# An antibody Fv against a response regulator receiver domain

A histidine on one of the target's helices sits where the antibody's heavy and light chains meet, with side chains from both gathered around it. The target is a response regulator receiver domain-containing protein from Actinomycetes. All structures and outcomes here are computed by a structure prediction model, not measured.

Target sequence: MTLRILLADDQELVRTGLRTLCEREGDSTVIAEAADGHQAVALARAHRPEVVLMDLRLPGMDGITATRRILAEARDAIAPADS

Starting binder: VH: QVQLQQSGADLVRPGASVKLSCTASGFSITDNFMHWVKQRPEQGLEWIGRILIRRGDIKYAPKFQDKATLTADTSSNTAYLQLSSLTSEDTAVYYCGRNSIIDSWGQGTTLTVSS VL: DIVMTQSQKLMSTSVGDRVSITCKASQIVIELVAWYQQKPGQSPKPLIYLANIRHTGVPDRFTGSGSGTDFTLTINNVQSDDLADYFCLQSLKLPYTFGAGTKLELK

Backbone model:
């Protein structure tokens, strides 16, 4: 099973480096990259990654706020399926 | 309270250059993408580019690559749009905006290039 | 470039009506769509971001919906103050692009 990763960092070089490290062993793949917190939330909704590597200091919506929104939306999806 | 204050209207000759300013209050431009948008009545809104000064990250729409230069001054909390080799096509209202969703807009600067 | 198409250039309505303004992207933009209101001589006013989240201070009669390529701004109980131009914006891929706008006017 390959882990599906979202990278959220405003530095392109950091994202490139993290992508290389994540994909080196073949057990993880980076399925999306975000440069700000708003993009991170939208891409997490769309791609449903298992792991989000979130920089805390993102332009616009910071990483803490983005993480809270992503987690709340994941909780809501689980709650309606109480079955 | 977040506010973007832009420089006043300008009338310039073709071939000249102009530098428009956008001063932020209530937040730091250092940590936020600052965007510039051009508006003409018949052509609508056109995104010019963005700058994130803390990273030196500047991107332009291809149409504006050779027309616009984005800079910023963190000490005055001010973003700048420089337009070069002005023509009548550059006559427009220019807005600055904050963040990728553009959640705050300046009041706009009217630029008139007399042919 | 991603083209944002607002096929309705002009919409006529009456106070109290429900109006839906559409915006279609030429490529998938997921939920990175924002909506703006603009009145003559004014800068755009933010209404909706992330397709369906209202900005602070925006009345709840404004709602956004859609994902992928098809997006809708719905105005319930239209007020005279809502007569303006409305634009969508995609912010997934550079260059960011706007719709051409939809003007809302009274019948």
């Amino acid at each position: 099973m390959t882990l599906r990763i979202l990278l959220a960092d405003d530095q392109e070089l950091v994202r490139t480096g993290l992508r290389t490290l994540c994909e080196r062993e073949g057990d993880s793949t980076v399925i999306a990259e975000a440069a700000d917190g708003h993009q991170a939330v939208a891409l997490a909704r769309a791609h449903r990654p298992e792991v989000v590597l979130m920089d805390l200091r993102l332009p616009g919506m910071d990483g803490i706020t983005a993480t809270r929104r992503i987690l709340a939306e994941a909780r809501d999806a689980i709650a309606p399926a109480d079955s | 309270q977040v506010q973007l204050q832009q420089s006043g209207a300008d009338l310039v000759r073709p071939g000249a250059s102009v530098k428009l300013s956008c001063t932020a209050s209530g937040f730091s431009i250092t940590d936020n993408f600052m965007h510039w948008v051009k508006q003409r009545p018949e052509q609508g809104l056109e995104w010019i580019g963005r700058i994130l000064i803390r990273r030196g990250d500047i991107k332009y729409a291809p149409k504006f690559q050779d027309k616009a230069t984005l800079t910023a001054d963190t000490s005055s909390n001010t973003a700048y749009l420089q337009l070069s080799s002005l023509t009548s096509e550059d006559t427009a209202v220019y807005y600055c905006g904050r963040n990728s969703i553009i959640d705050s807009w300046g009041q706009g600067t009217t630029l008139t290039v007399s042919s | 470039d991603i083209v944002m198409t607002q096929s309705q250039k002009l919409m006529s309505t009456s106070v109290g009506d429900r109006v839906s303004i559409t915006c279609k992207a030429s490529q998938i933009v997921i939920e990175l769509v924002a909506w703006y209101q603009q009145k003559p001589g004014q800068s755009p006013k933010p209404l909706i971001y992330l397709a369906n989240i209202r900005h602070t201070g925006v009345p709840d009669r404004f709602t956004g919906s859609g994902s992928g390529t098809d997006f809708t701004l719905t105005i319930n109980n239209v007020q005279s103050d809502d007569l303006a131009d409305y634009f969508c914006l995609q912010s997934l891929k550079l260059p960011y692009t706007f719709g051409a706008g939809t003007k809302l006017e009274l019948k």

Numbering runs sequentially along each chain, without an antibody scheme. Binder residues are marked heavy or light; all others belong to the target. Initially, the light chain covers the helix bearing H38, A42 and R45, while the heavy chain faces the loops bearing D10, D36, R57 and P59. Each trial is compared with the parent sequence, the best design up to that point.

## The Q39 edge and the D10 loop

Trial 1. Are L to H at light position 32 and Y to P at light position 96 expected to enhance or reduce affinity?

Prediction: Neither, so the parent sequence stays. Light L32 packs against H38, Q39 and A42, whereas histidine only grazes E33 and Q39. Proline loses the tyrosine's faint contact with Q39. The binder shifts and heavy R55 gains a salt bridge to D55, so new contacts may offset the losses.

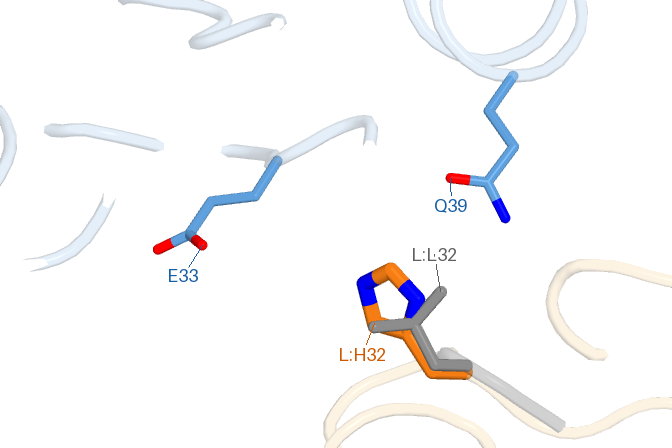
L to H at light position 32 near E33 and Q39, with the old binder overlaid on the new pose, the old side chain gray, the new orange and target residues blue. Each close-up shows one of several predicted models, with close polar atoms joined by dashes; some don't hold up in repeat predictions, and the text doesn't count them.

Trial 2. Do L to Y at heavy position 52 and I to S at heavy position 101 weaken or strengthen the modelled association?

Prediction: They do neither, and are not kept. Tyrosine retains the leucine's packing on D10 and P59 and adds a hydrogen bond to D10. Serine gives up most of the isoleucine's contact with H38. A gain and a loss may be cancelling.

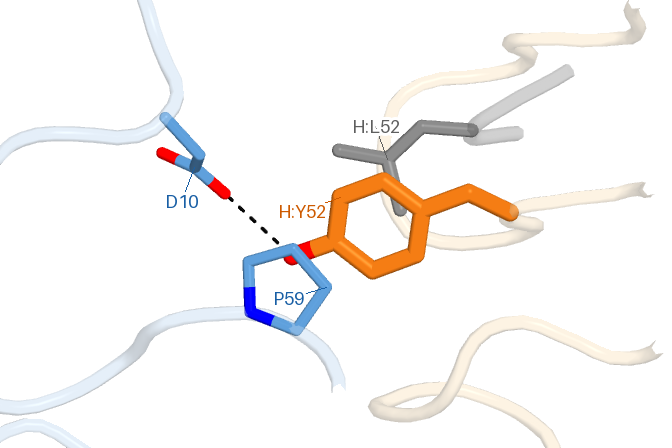
L to Y at heavy position 52, beside D10 and P59.

Trial 3. What happens to binding with R to Y at heavy position 55 and Y to P at light position 96?

Prediction: Binding probably deteriorates, and the pair is dropped. Heavy R55 lies against D10 and Q11 and forms a salt bridge with D10, which tyrosine cannot do. The variant has no reliable pose. Since the proline was tolerated in trial 1, the tyrosine is the likelier cause.

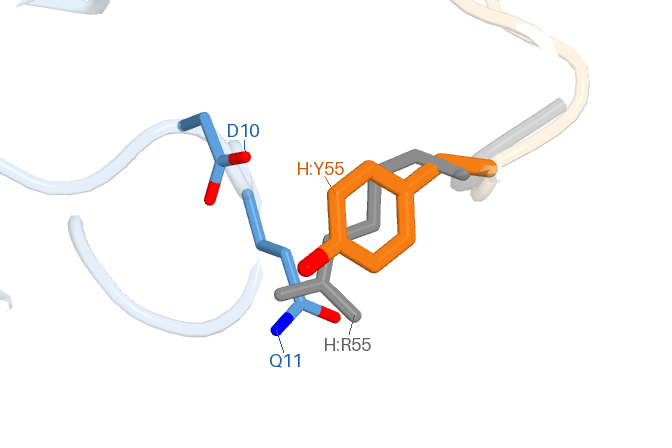
R to Y at heavy position 55, beside D10 and Q11.

Trial 4. Do R to H at heavy position 55 and D to S at heavy position 57 reduce predicted binding?

Prediction: No, binding holds, and the parent sequence stays. Histidine replaces the salt bridge with hydrogen bonds to D10 and Q11, suggesting that well-placed polar contacts can substitute for charge. Serine loses only the aspartate's glancing contact with D10.

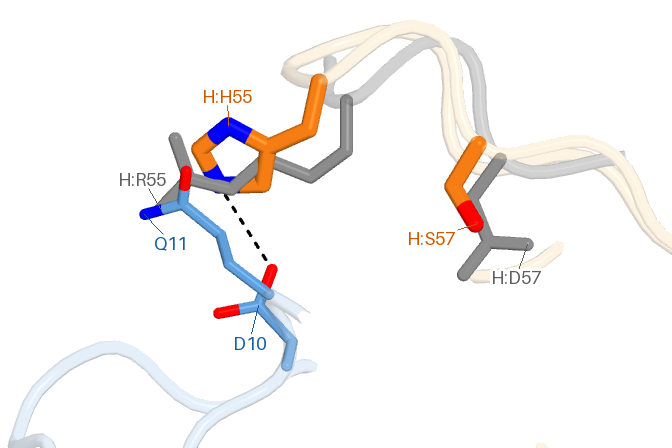
R to H at heavy position 55 and D to S at heavy position 57, near D10 and Q11.

## The helical face around H38 and R45

Trial 5. What do N to H at light position 52 and I to M at light position 53 do to affinity?

Prediction: They leave it about unchanged, and are not kept. Histidine hydrogen-bonds to R45, which the asparagine only brushes. Methionine loosens the isoleucine's packing on R69, and the backbone of light L50 loses its bond to R45, perhaps offsetting the gain.

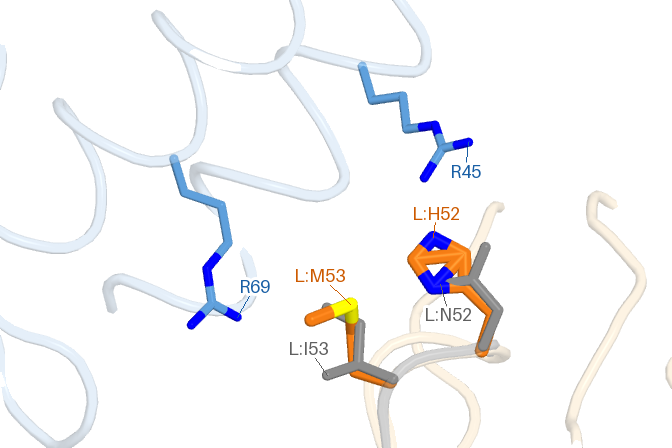
N to H at light position 52 and I to M at light position 53, near R45 and R69.

Trial 6. Are E to T at light position 31 and L to I at light position 50 expected to enhance or reduce affinity?

Prediction: They are expected to reduce it, and are discarded. Light E31 only skims A42 and R45, but light L50 rests on H38 and V41. Isoleucine branches closer to the backbone and may fit badly there, though no dependable pose emerges to show this.

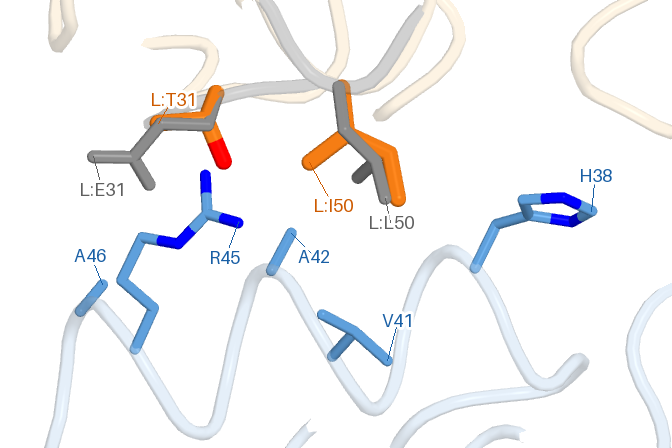
E to T at light position 31 and L to I at light position 50, beside H38, V41, A42, R45 and A46.

Trial 7. Do S to D at heavy position 100 and L to T at light position 50 weaken or strengthen the modelled association?

Prediction: They weaken it, and the parent sequence stays. Heavy S100 hydrogen-bonds to D36, so aspartate would bring two negative charges together. Threonine offers H38 and V41 less hydrophobic surface than leucine. The pose is uncertain, and either mutation could be responsible.

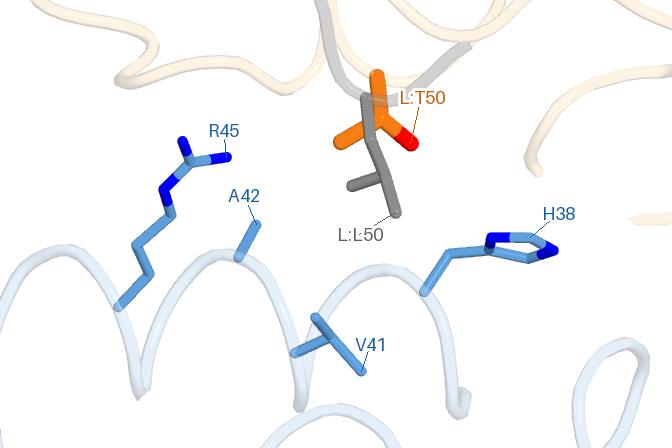
L to T at light position 50, beside H38, V41, A42 and R45.

Trial 8. What happens to binding with D to P at heavy position 31 and I to Y at heavy position 101?

Prediction: Binding probably stays level, and neither is kept. Proline gives up the salt bridge to R57 and just reaches P59. Tyrosine packs on H38 as isoleucine does, while heavy S100 moves its hydrogen bond from D36 to H38. The salt bridge appears dispensable in this setting.

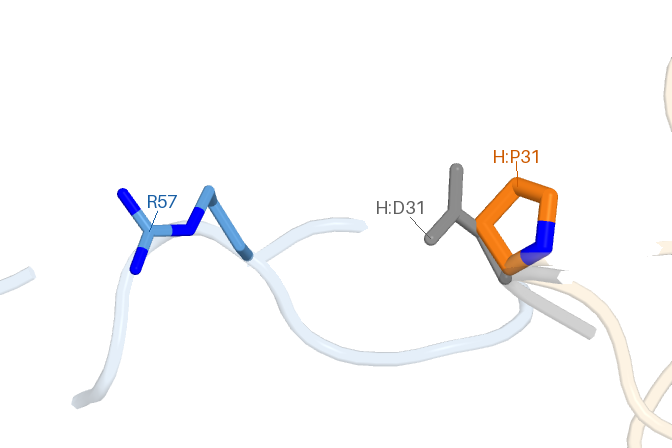
D to P at heavy position 31, near R57.

## The P59 loop and the H38 helix

Trial 9. Do N to D at heavy position 32 and L to Y at heavy position 52 reduce predicted binding?

Prediction: No, they increase it, and this becomes the parent sequence. The asparagine hardly meets P59 and G60, whereas aspartate accepts a hydrogen bond from the G60 backbone. Tyrosine again adds a bond to D10, and heavy F33 now reaches D36. Unlike trial 2, this variant also retains heavy I101, so the aspartate cannot take sole credit.

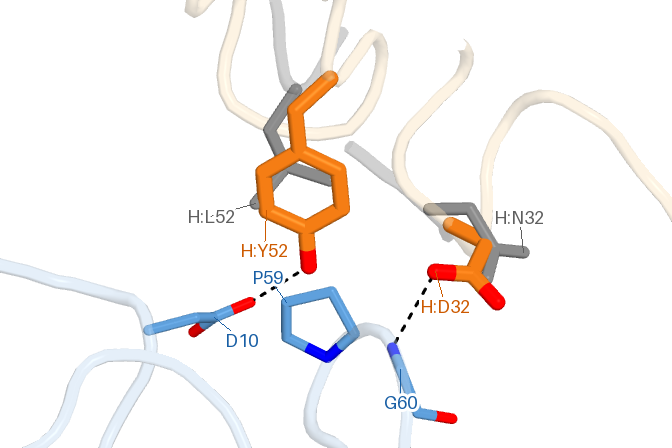
N to D at heavy position 32 and L to Y at heavy position 52, beside D10, P59 and G60.

Trial 10. What do Y to L at light position 49 and L to Y at light position 92 do to affinity?

Prediction: They lower it sharply, and are discarded. Light Y49, a framework residue, packs against H38, while light L92 scarcely reaches Q39. Losing the aromatic ring beside the histidine is a plausible cause, but the variant cannot be placed with confidence.

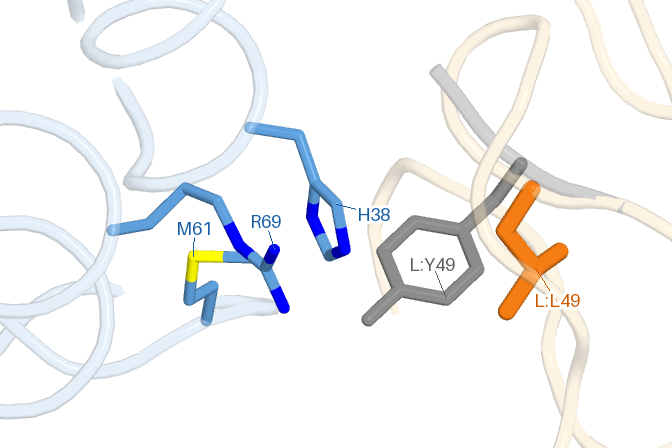
Y to L at light position 49 near H38, M61 and R69, with the variant overlaid on the earlier pose.

Trial 11. Are F to Y at heavy position 33 and E to Q at light position 31 expected to enhance or reduce affinity?

Prediction: They are expected to enhance it, and both carry forward. Tyrosine packs on D36 and P59 just as phenylalanine does. Glutamine makes a hydrogen bond to R45 where glutamate had by now formed a salt bridge, and heavy R54 loses its salt bridge to D10. These contacts do not explain the gain.

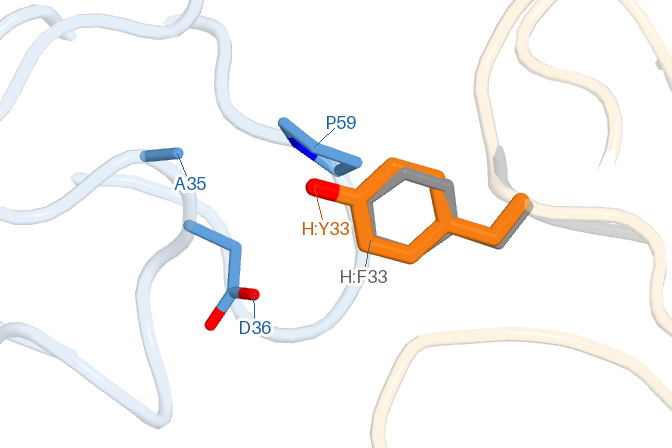
F to Y at heavy position 33, beside A35, D36 and P59.

Trial 12. Do D to L at heavy position 32 and Y to F at heavy position 52 weaken or strengthen the modelled association?

Prediction: They weaken it greatly, and are dropped. Leucine cannot make the aspartate's hydrogen bond to G60, and phenylalanine lacks the hydroxyl that bonds to D10. No reliable pose remains, which suggests that hydrophobic packing alone serves these loops poorly.

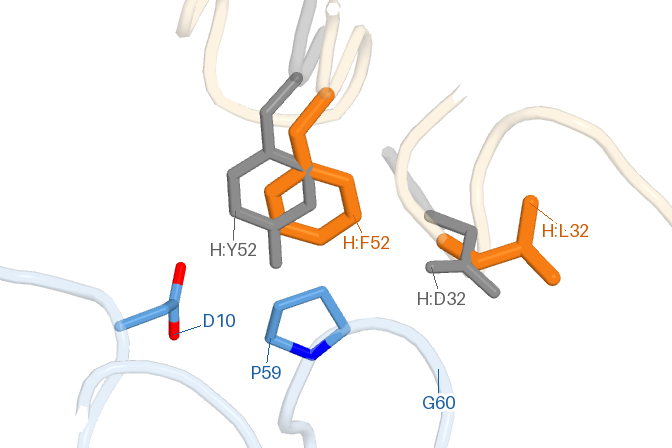
D to L at heavy position 32 and Y to F at heavy position 52, beside D10, P59 and G60.

## The target's arginines and their surroundings

Trial 13. What happens to binding with R to Y at heavy position 54 and N to I at light position 52?

Prediction: Binding probably deteriorates severely, and the parent sequence stays. Heavy R54 sits near R57, a like charge, so replacing it might look helpful. However, isoleucine also removes the hydrogen bond that light N52 now makes to R45. With the pose uncertain, the two effects cannot be separated.

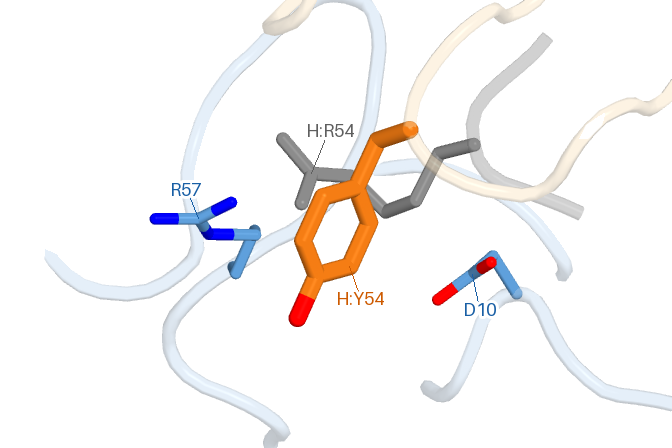
R to Y at heavy position 54, near D10 and R57.

Trial 14. Do Y to L at heavy position 52 and I to V at light position 53 reduce predicted binding?

Prediction: Yes, they reduce it, and are not kept. Leucine keeps P59 but loses both the packing and the hydrogen bond to D10, while the shorter valine only grazes R45 and R69. Heavy R54 regains its salt bridge to D10, apparently without making up the difference.

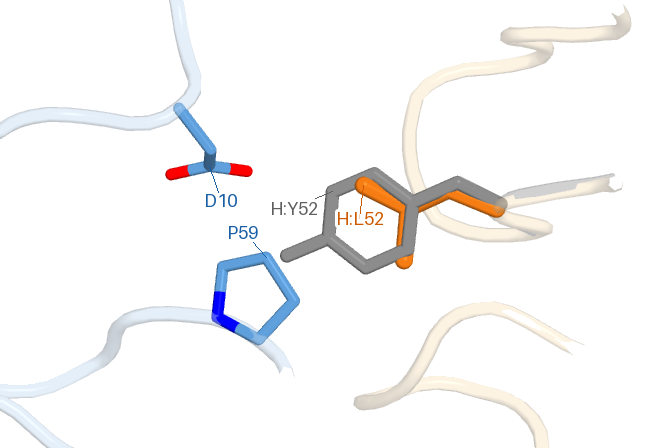
Y to L at heavy position 52, beside D10 and P59.

Trial 15. What do Y to W at light position 49 and N to F at light position 52 do to affinity?

Prediction: They lower it steeply, and are discarded. Tryptophan may be too bulky for the tyrosine's place against H38, and phenylalanine cannot hydrogen-bond to R45. Both explanations are inferences, since the variant has no trustworthy pose.

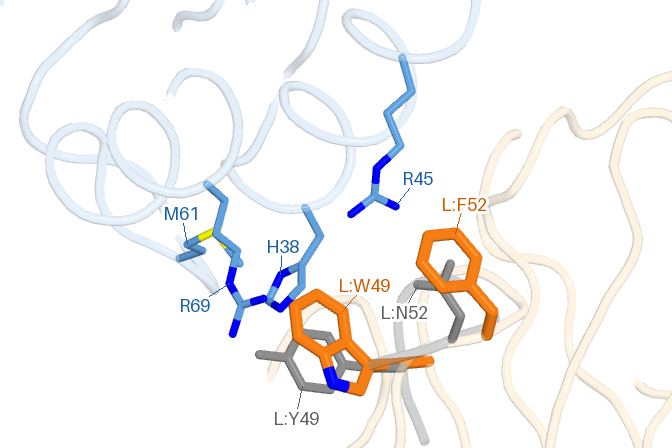
Y to W at light position 49 and N to F at light position 52, near H38, R45, M61 and R69.

Trial 16. Are D to E at heavy position 57 and N to S at heavy position 99 expected to enhance or reduce affinity?

Prediction: They are expected to enhance it, and both join the parent sequence. Glutamate just reaches D10, where aspartate has no lasting contact. Serine trades the asparagine's packing on G60 for faint contacts with H38 and G60. Neighbouring heavy S100 now packs on D36, perhaps because the loop has more room, but the contacts explain little.

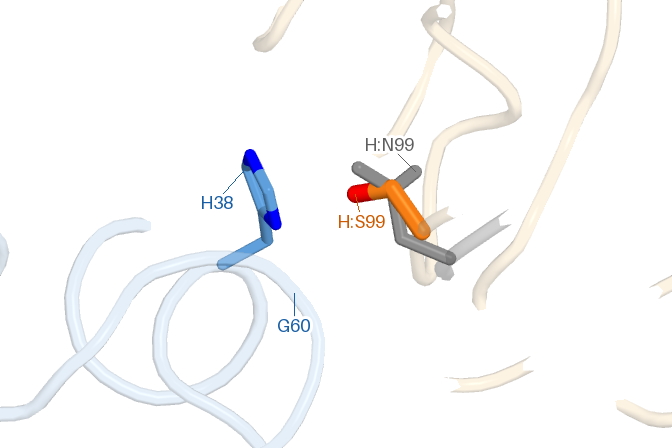
N to S at heavy position 99, near H38 and G60.

Trial 17. Do N to D at light position 52 and L to F at light position 92 weaken or strengthen the modelled association?

Prediction: They strengthen it, and both carry forward. Aspartate turns the hydrogen bond with R45 into a salt bridge while keeping nearly the same shape. Phenylalanine, like leucine, only skims Q39. The charge pair is the likelier contributor, although it is not tested alone.

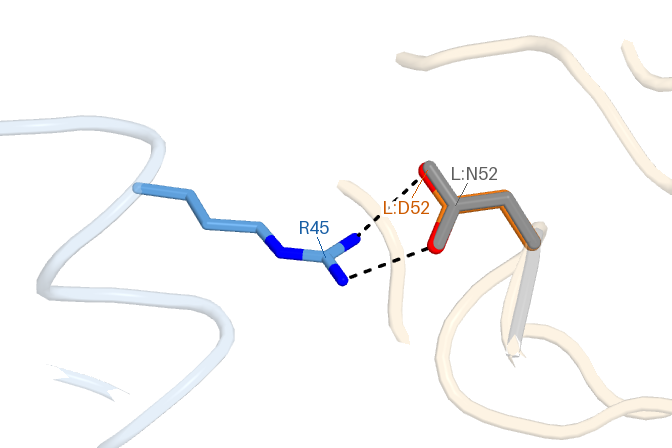
N to D at light position 52, beside R45.

Trial 18. What happens to binding with R to A at heavy position 54 and L to S at light position 32?

Prediction: Binding probably deteriorates severely, and the parent sequence stays. Heavy R54 packs against R57 despite their like charges, and light L32 covers H38, Q39 and A42. Two small side chains would strip surface from both sides of the interface, which may be why no convincing pose is found.

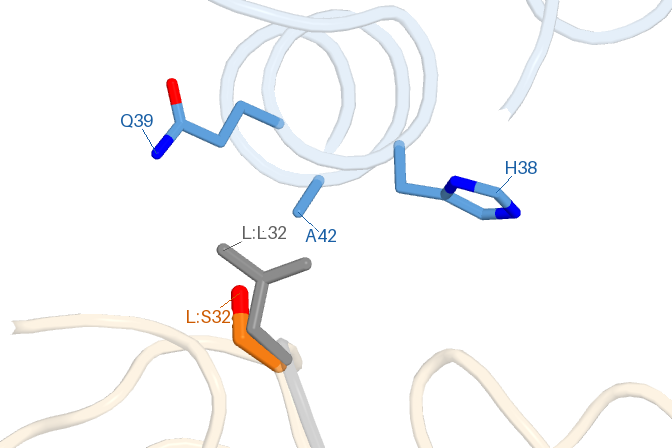
L to S at light position 32 near H38, Q39 and A42, with the variant overlaid on the earlier pose.

## The whole interface

The best design is the variant from trial 17, carrying the mutations of trials 9, 11, 16 and 17. Its interface is modelled with confidence, and it is predicted to bind far better than the starting binder.

Final sequence: VH: QVQLQQSGADLVRPGASVKLSCTASGFSITDDYMHWVKQRPEQGLEWIGRIYIRRGEIKYAPKFQDKATLTADTSSNTAYLQLSSLTSEDTAVYYCGRSSIIDSWGQGTTLTVSS VL: DIVMTQSQKLMSTSVGDRVSITCKASQIVIQLVAWYQQKPGQSPKPLIYLADIRHTGVPDRFTGSGSGTDFTLTINNVQSDDLADYFCLQSFKLPYTFGAGTKLELK

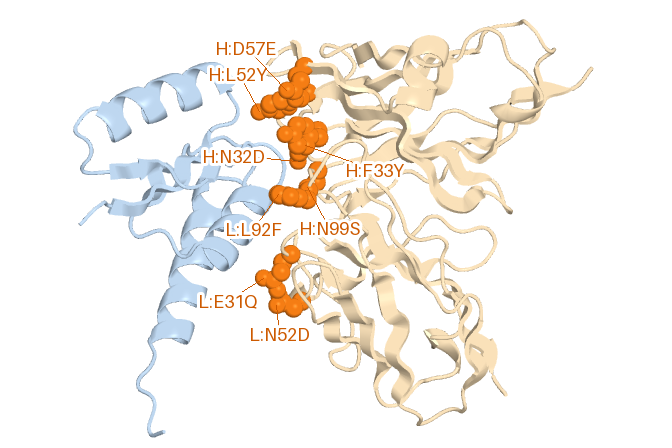
The final complex, with the target pale blue, the binder pale orange and side chains that differ from the start as orange spheres.

Because mutations come in pairs, preferences at single positions remain inferences. On the helical face, the predictions favor hydrophobic and aromatic cover around H38 from light L32, Y49 and L50 and heavy I101, flanked by light I30 on A42 and L43 and light I53 on R69. They favor polar partners for R45: glutamine at light position 31 and aspartate at light position 52.

On the loops, they favor packing combined with hydrogen bonds: heavy Y33 and Y52 on P59, heavy D32 bonded to the G60 backbone, heavy Y52 and R55 engaging D10, and a small, uncharged heavy S100 between D36 and H38.

The predictions argue against hydrophobic residues at heavy position 32 or light position 52, isoleucine or threonine at light position 50, and tyrosine at heavy position 55. They also discourage replacing light Y49, heavy Y52 or heavy R54, even though that arginine sits beside a like charge.